Designing a minibinder against a Massilia DUF6916 protein

How can a helical binder grip a surface where acidic side chains and polar amides lie among exposed hydrophobic groups? The charges and amides need partners, while the nonpolar patches need close-fitting cover. Here that surface is formed by strands and loops of a DUF6916 domain-containing protein from unclassified Massilia, and an 89-residue minibinder meets it with helices 1 and 3.

Target sequence: MSILISAFTLAGFSAHLGSAFTLNGSDGLALTLAEAESLPGQAPGASSFSLIFRGPAHALLEQATHTLAHPAMGLLSLFLVPVGREADGVHYQAIFN

Starting binder sequence: SRERRRLLRYMRRFRVQFLEMMEILEEKIEDNEISDEDKEGFEDLKEEAEYYLDEFEGAEELSDSEIEEMYEEMFSIRNALNDLLARIQ

Structure prediction before any mutation:
Amino acid sequence: MSILISAFTLAGFSAHLGSAFTLNGSDGLALTLAEAESLPGQAPGASSFSLIFRGPAHALLEQATHTLAHPAMGLLSLFLVPVGREADGVHYQAIFN
Amino acid sequence: SRERRRLLRYMRRFRVQFLEMMEILEEKIEDNEISDEDKEGFEDLKEEAEYYLDEFEGAEELSDSEIEEMYEEMFSIRNALNDLLARIQ
Repeated sequence: MSILISAFTLAGFSAHLGSAFTLNGSDGLALTLAEAESLPGQAPGASSFSLIFRGPAHALLEQATHTLAHPAMGLLSLFLVPVGREADGVHYQAIFN
Repeated sequence: SRERRRLLRYMRRFRVQFLEMMEILEEKIEDNEISDEDKEGFEDLKEEAEYYLDEFEGAEELSDSEIEEMYEEMFSIRNALNDLLARIQ
């Protein structure tokens, strides 16, 4: 039963840290899930969490909802915001409330 | 401390989110794709967001409790901007 409840939860994403999520309809552009964390300072009962995806340094995605494909998680629609440019690539944040 | 650094990291990310979300909302206003009520709500949020964009530049000099308060406010503003975007899409 635990596998079924992991799809869009912190635990679900944490199981896939380091794996590739592929932009749907793109030329195979892949984002690596680099971070999955509970948001700090939450009220009791809140389950908000943050994901950081890392993409290629030279392919900047606009902030928008993107459809990503993952072999285990299927298709996901995530609002991604480019929050930093690093030597290892562009970092995008998605927040689940 | 570790928690202080974590809060600062998230606030840096929220600053970028503020800028990106406000840009989208400004475009909606220019295109007349927003009600008068939502436009007024955005103008209030923009004022709050710009205040914290400015205050965050001095955040390294703040106490841990001041950082926690700023984080909570910035997270709330980020969520309000996101909710507004979702309503007018």

All structures and binding outcomes here are computed, not measured. Every swap is made in the binder, on the best design so far, which is initially the starting design.

1. Is it correct that the variant with leucine in place of Phe14 and methionine in place of Ile24 outperforms the starting design? Result: Incorrect; it is predicted to underperform greatly. In helix 1, Phe14 originally rests against target Ile95, and Ile24 against target Gln63. The variant yields no reliable model of the complex, and neither swap can be blamed alone.

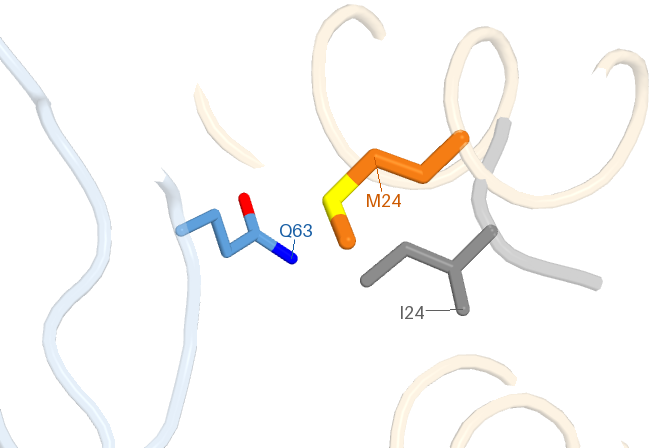
Methionine in place of Ile24 near target Gln63, with the old side chain gray, the new one orange and the target blue. Throughout, dashed lines are the polar contacts of just the one model drawn; some don't hold up in repeat predictions, and the text doesn't count them.

2. Does a variant with histidine in place of Gln17 and leucine in place of Glu20 bind better or worse? Result: Better; predicted binding improves, and both swaps are carried forward. Position 17 stays against target Val81 but trades its hydrogen bond to target Gln93 for one to Gln63. Leu20 gives up glutamate's contacts with target Gln63 and Val81 and covers Pro82. That nonpolar pairing may help, though this variant cannot separate the swaps.

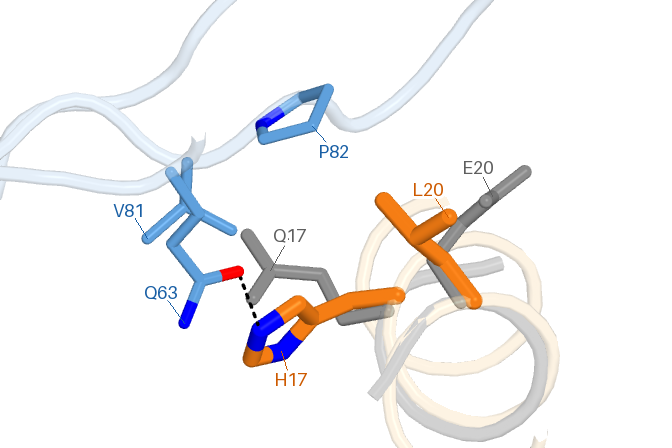
Histidine in place of Gln17 and leucine in place of Glu20 near target Gln63, Val81 and Pro82, with the old binder overlaid on the new pose.

3. How would you characterise the effect of lysine in place of Arg13? Result: Unfavourable; predicted binding suffers severely. From helix 1, Arg13 forms a salt bridge with target Glu35 and lies against Ile52 and Val83. Lysine keeps the charge but gives no dependable binding arrangement, suggesting that arginine's broad, flat guanidinium group matters.

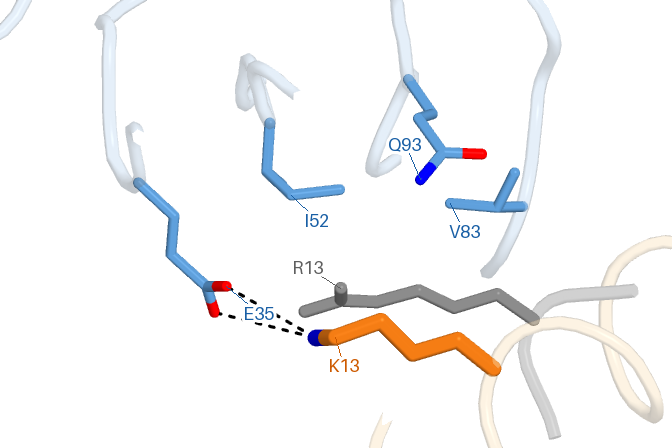
Lysine in place of Arg13, with target Glu35, Ile52, Val83 and Gln93.

4. What consequence does threonine in place of Met21 have? Result: Predicted binding becomes stronger, and the swap is kept. Methionine only grazes target Gln63, whereas threonine hydrogen-bonds to it, plausibly a better match for an amide. Binder His17 and Asn82 lose their own hydrogen bonds to that glutamine, while Leu20 settles against it.

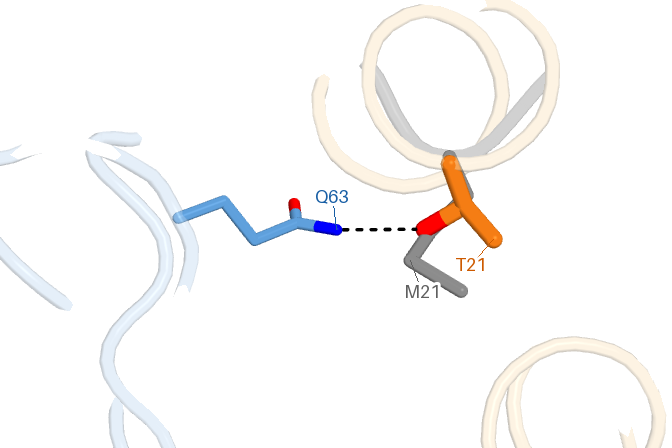
Threonine in place of Met21 near target Gln63, with the old binder overlaid on the new pose.

5. Should you prioritize isoleucine in place of Leu7? Result: No; predicted binding falls steeply. Both side chains touch Pro40 in a target loop, but binder Asn79 loses its hydrogen bond to target Asn97. Isoleucine's branching near the backbone may suit helix 1 less well; the local contacts do not explain the drop.

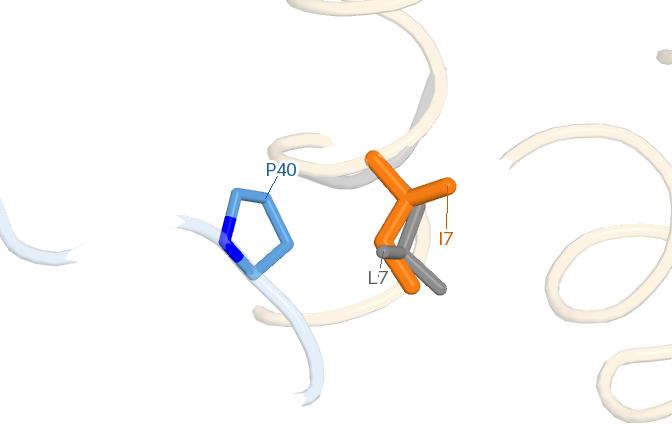
Isoleucine in place of Leu7, beside target Pro40.

6. Is it correct that the variant with glutamate in place of Leu20 outperforms the best design so far? Result: Incorrect; it is predicted to underperform. Leucine fits against target Gln63 and Pro82, which the restored glutamate only brushes. This reversal suggests that leucine's nonpolar packing contributes in its own right.

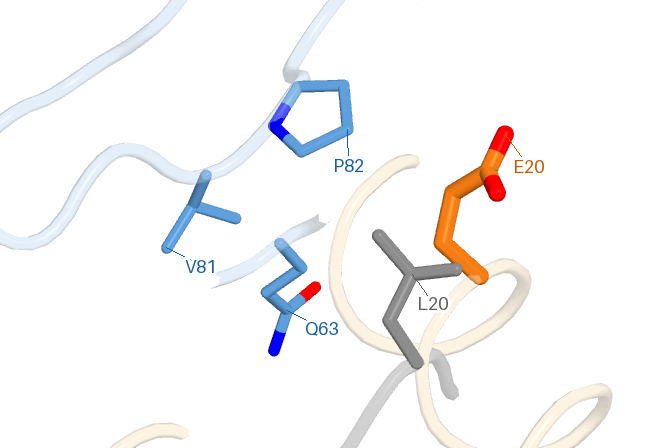
Glutamate in place of Leu20, with target Gln63, Val81 and Pro82.

7. If you order the variant with alanine in place of Leu20, should you expect better or worse binding? Result: Worse; predicted binding drops sharply. Alanine loses target Pro82 and scarcely reaches Gln63. Being nonpolar is apparently insufficient without the length to span the gap.

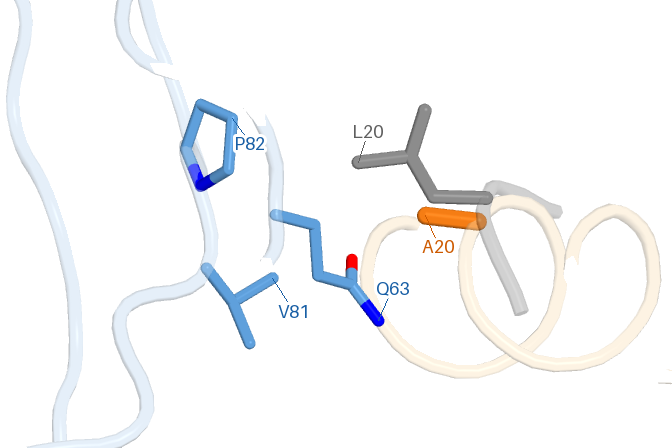
Alanine in place of Leu20, with target Gln63, Val81 and Pro82.

8. How would you characterise valine in place of Ala59 together with phenylalanine in place of Ala86? Result: Favourable; predicted binding improves, and both swaps join the best design so far. Neither alanine has a lasting target contact, nor does Val59 in helix 2. Phe86, in helix 3, reaches target Phe79. This aromatic pairing is a plausible explanation, but a contribution from Val59 cannot be excluded.

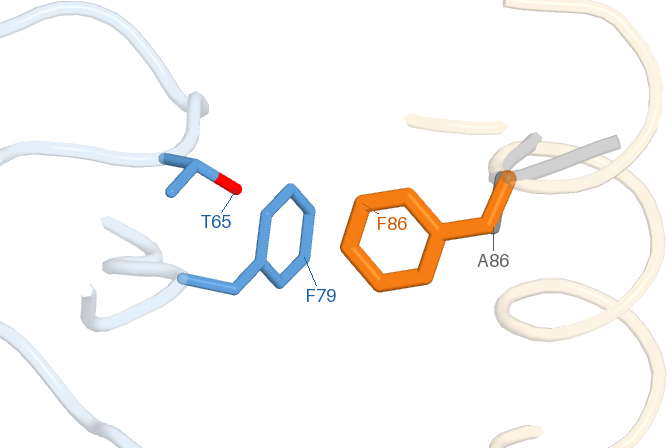
Phenylalanine in place of Ala86, with target Thr65 and Phe79.

9. What consequence does glycine in place of Tyr71 have? Result: Predicted binding becomes much weaker. Tyr71, in helix 3, lies against target Pro40 and hydrogen-bonds to its backbone. Glycine has no side chain for either job and may also loosen the helix. No trustworthy complex emerges.

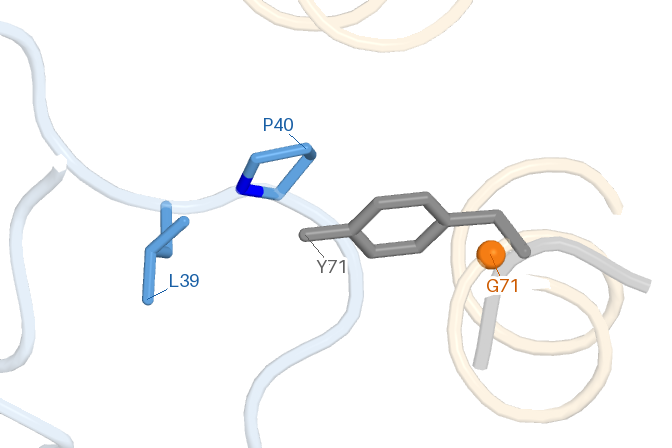
Glycine in place of Tyr71, with target Leu39 and Pro40.

10. Should you prioritize leucine in place of His17 with serine in place of Leu20? Result: No; predicted binding falls a long way. Leu17 preserves the contact with target Val81, while Ser20 replaces packing against target Gln63 and Pro82 with a hydrogen bond to Gln63. Binder Arg9 also loses its salt bridge to target Glu35. The new bond apparently cannot offset the losses, though either swap could be responsible.

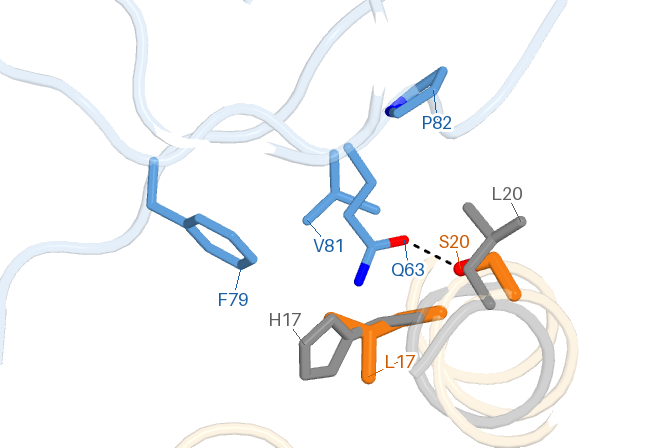
Leucine in place of His17 and serine in place of Leu20, with target Gln63, Phe79, Val81 and Pro82.

11. Is it correct that histidine in place of Leu20 with serine in place of Thr21 beats the best design so far? Result: Incorrect; the variant is predicted to underperform greatly. Ser21 keeps the hydrogen bond to target Gln63, and His20 retains target Pro82 but leaves Gln63. Binder Arg13 loses target Gln93, and binder Asn79 loses target Asn97. These scattered losses suggest a poorer overall fit.

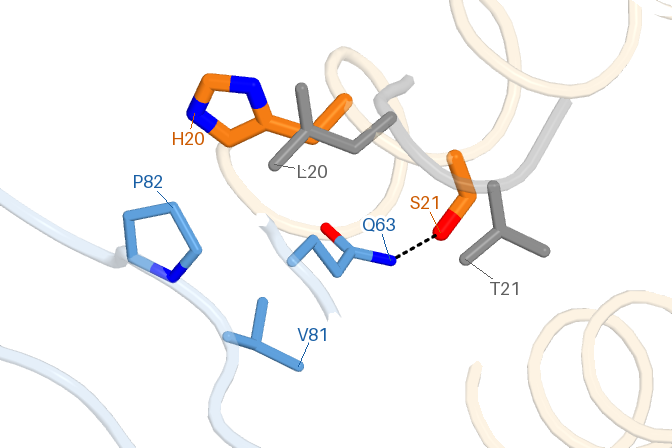
Histidine in place of Leu20 and serine in place of Thr21, with target Gln63, Val81 and Pro82.

12. Does a variant with leucine in place of both Phe14 and Phe75 bind better or worse? Result: Worse; predicted binding drops heavily. By now Phe14 only skims target Gln93 and Ile95, while Phe75 meets target Leu39. The variant cannot be placed reliably on the target. One or both rings may provide bulk that leucine cannot replace.

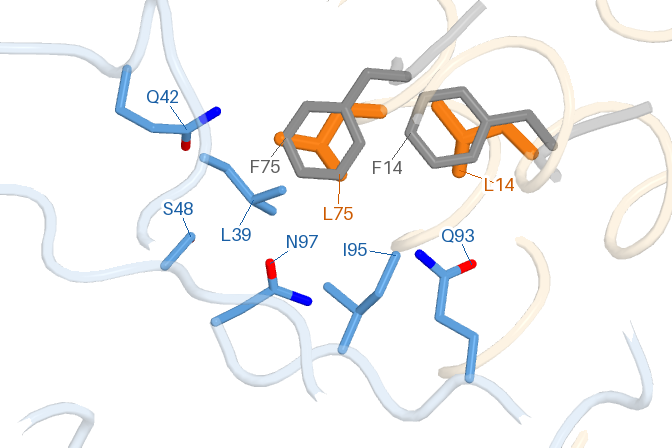
Leucine in place of Phe14 and Phe75, with target Leu39, Gln93, Ile95 and Asn97.

13. How would you characterise phenylalanine in place of Tyr10 with valine in place of Asn82? Result: Unfavourable; predicted binding suffers greatly. Tyr10 hydrogen-bonds to target Glu37 and nestles against Leu39, Pro40 and Ser50, while binder Asn82 touches target Phe79. Removing the hydroxyl could deprive the carboxylate of a partner, but the variant's placement is uncertain and valine may share the blame.

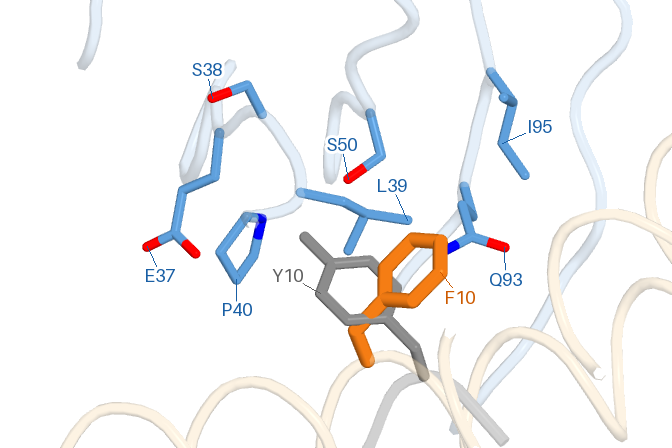
Phenylalanine in place of Tyr10, with target Glu37, Leu39, Pro40 and Ser50.

14. What consequence does asparagine in place of Arg13 have? Result: Predicted binding becomes far weaker. Asparagine still touches target Val83 and Gln93 but loses Ile52 and the Glu35 salt bridge. Taken with the lysine variant, this suggests that the site needs arginine's charge, reach and shape together.

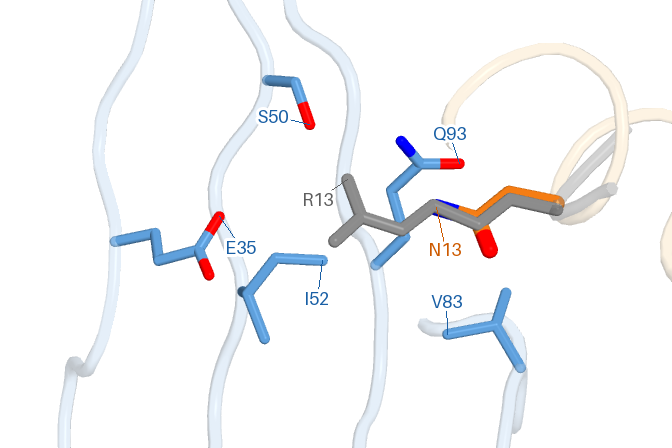
Asparagine in place of Arg13, with target Glu35, Ile52, Val83 and Gln93.

15. Should you prioritize methionine in place of Thr21 with alanine in place of Phe86? Result: No; predicted binding falls sharply. These reversals remove the hydroxyl that bonds to target Gln63 and the ring that meets target Phe79, leaving no convincing complex. That agrees with the earlier gains without showing which matters more.

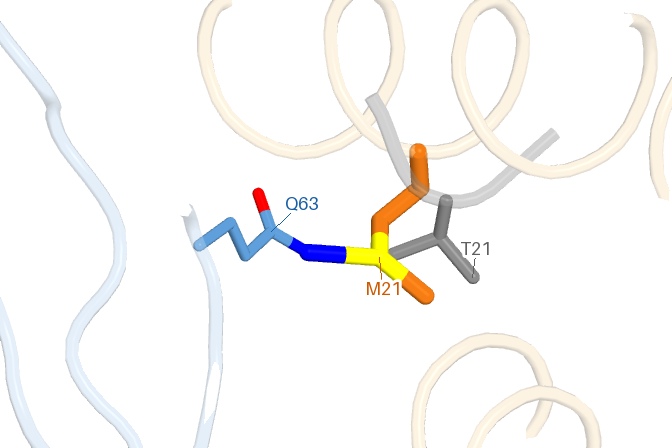
Methionine in place of Thr21, beside target Gln63.

16. Is it correct that alanine in place of Glu3 with serine in place of Phe14 outperforms the best design so far? Result: Incorrect; it is predicted to fall far behind. Both positions lose faint contacts, Glu3 with target Pro40 and Phe14 with target Gln93 and Ile95. Binder Tyr10 also loses its hold on target Glu37, Pro40 and Ser50. Phe14, one helical turn away, may brace that tyrosine, though no variant isolates this role.

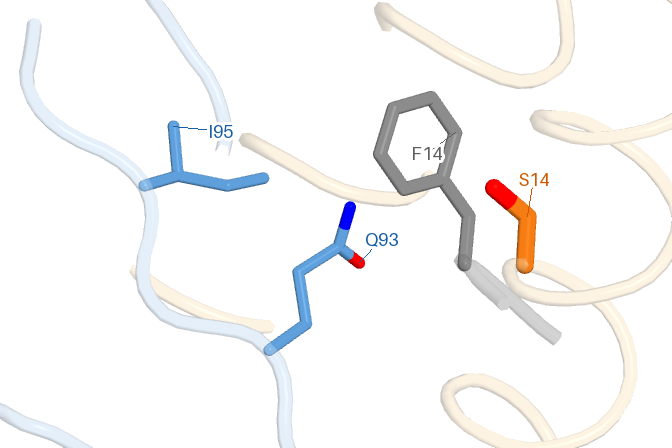
Serine in place of Phe14, with target Gln93 and Ile95.

17. Would a variant with tyrosine in place of Leu20 and valine in place of Phe75 bind better or worse? Result: Worse; predicted binding drops steeply. Tyrosine may crowd leucine's space beside target Gln63 and Pro82, and valine may fall short of target Leu39, which Phe75 reaches. Without a reliable model of the complex, both explanations remain tentative.

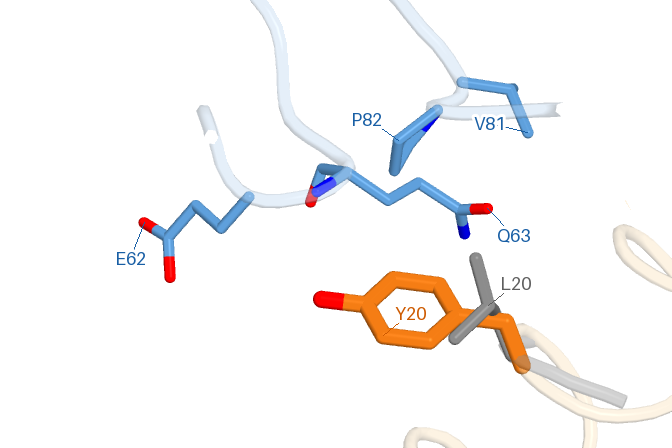
Tyrosine in place of Leu20 near target Glu62, Gln63, Val81 and Pro82, with the variant overlaid on the earlier design's pose.

The best design overall is variant 8, which carries His17, Leu20, Thr21, Val59 and Phe86. Its interface is modelled with confidence, and it is predicted to bind far better than the starting design.

Final binder sequence: SRERRRLLRYMRRFRVHFLLTMEILEEKIEDNEISDEDKEGFEDLKEEAEYYLDEFEGVEELSDSEIEEMYEEMFSIRNALNDLLFRIQ

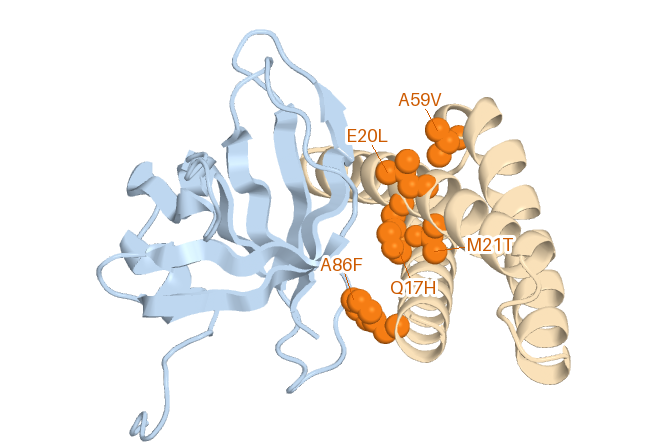
The whole final complex, with the target pale blue, the binder pale orange and side chains that differ from the start as orange spheres.

What does this target want? At its acidic Glu35 and Glu37, the predictions favor binder arginines at 6, 9 and 13, plus the hydroxyl of Tyr10. Over the target's Leu39 and Pro40, they favor leucine at binder position 7 and aromatic rings at 10, 71 and 75, possibly supported by Phe14. Further along, they favor binder His17 against target Val81, a medium-sized nonpolar side chain at 20 against target Pro82, a small hydrogen-bonding one at 21 for target Gln63, and a ring at 86 against target Phe79.

The predictions argue against replacing binder Arg13, even with lysine, putting isoleucine at 7, stripping away Tyr71's side chain, or making position 20 tiny or acidic. Shrinking the rings at 14, 75 and 86 or removing Tyr10's hydroxyl also looks unfavourable, although that evidence comes only from paired swaps.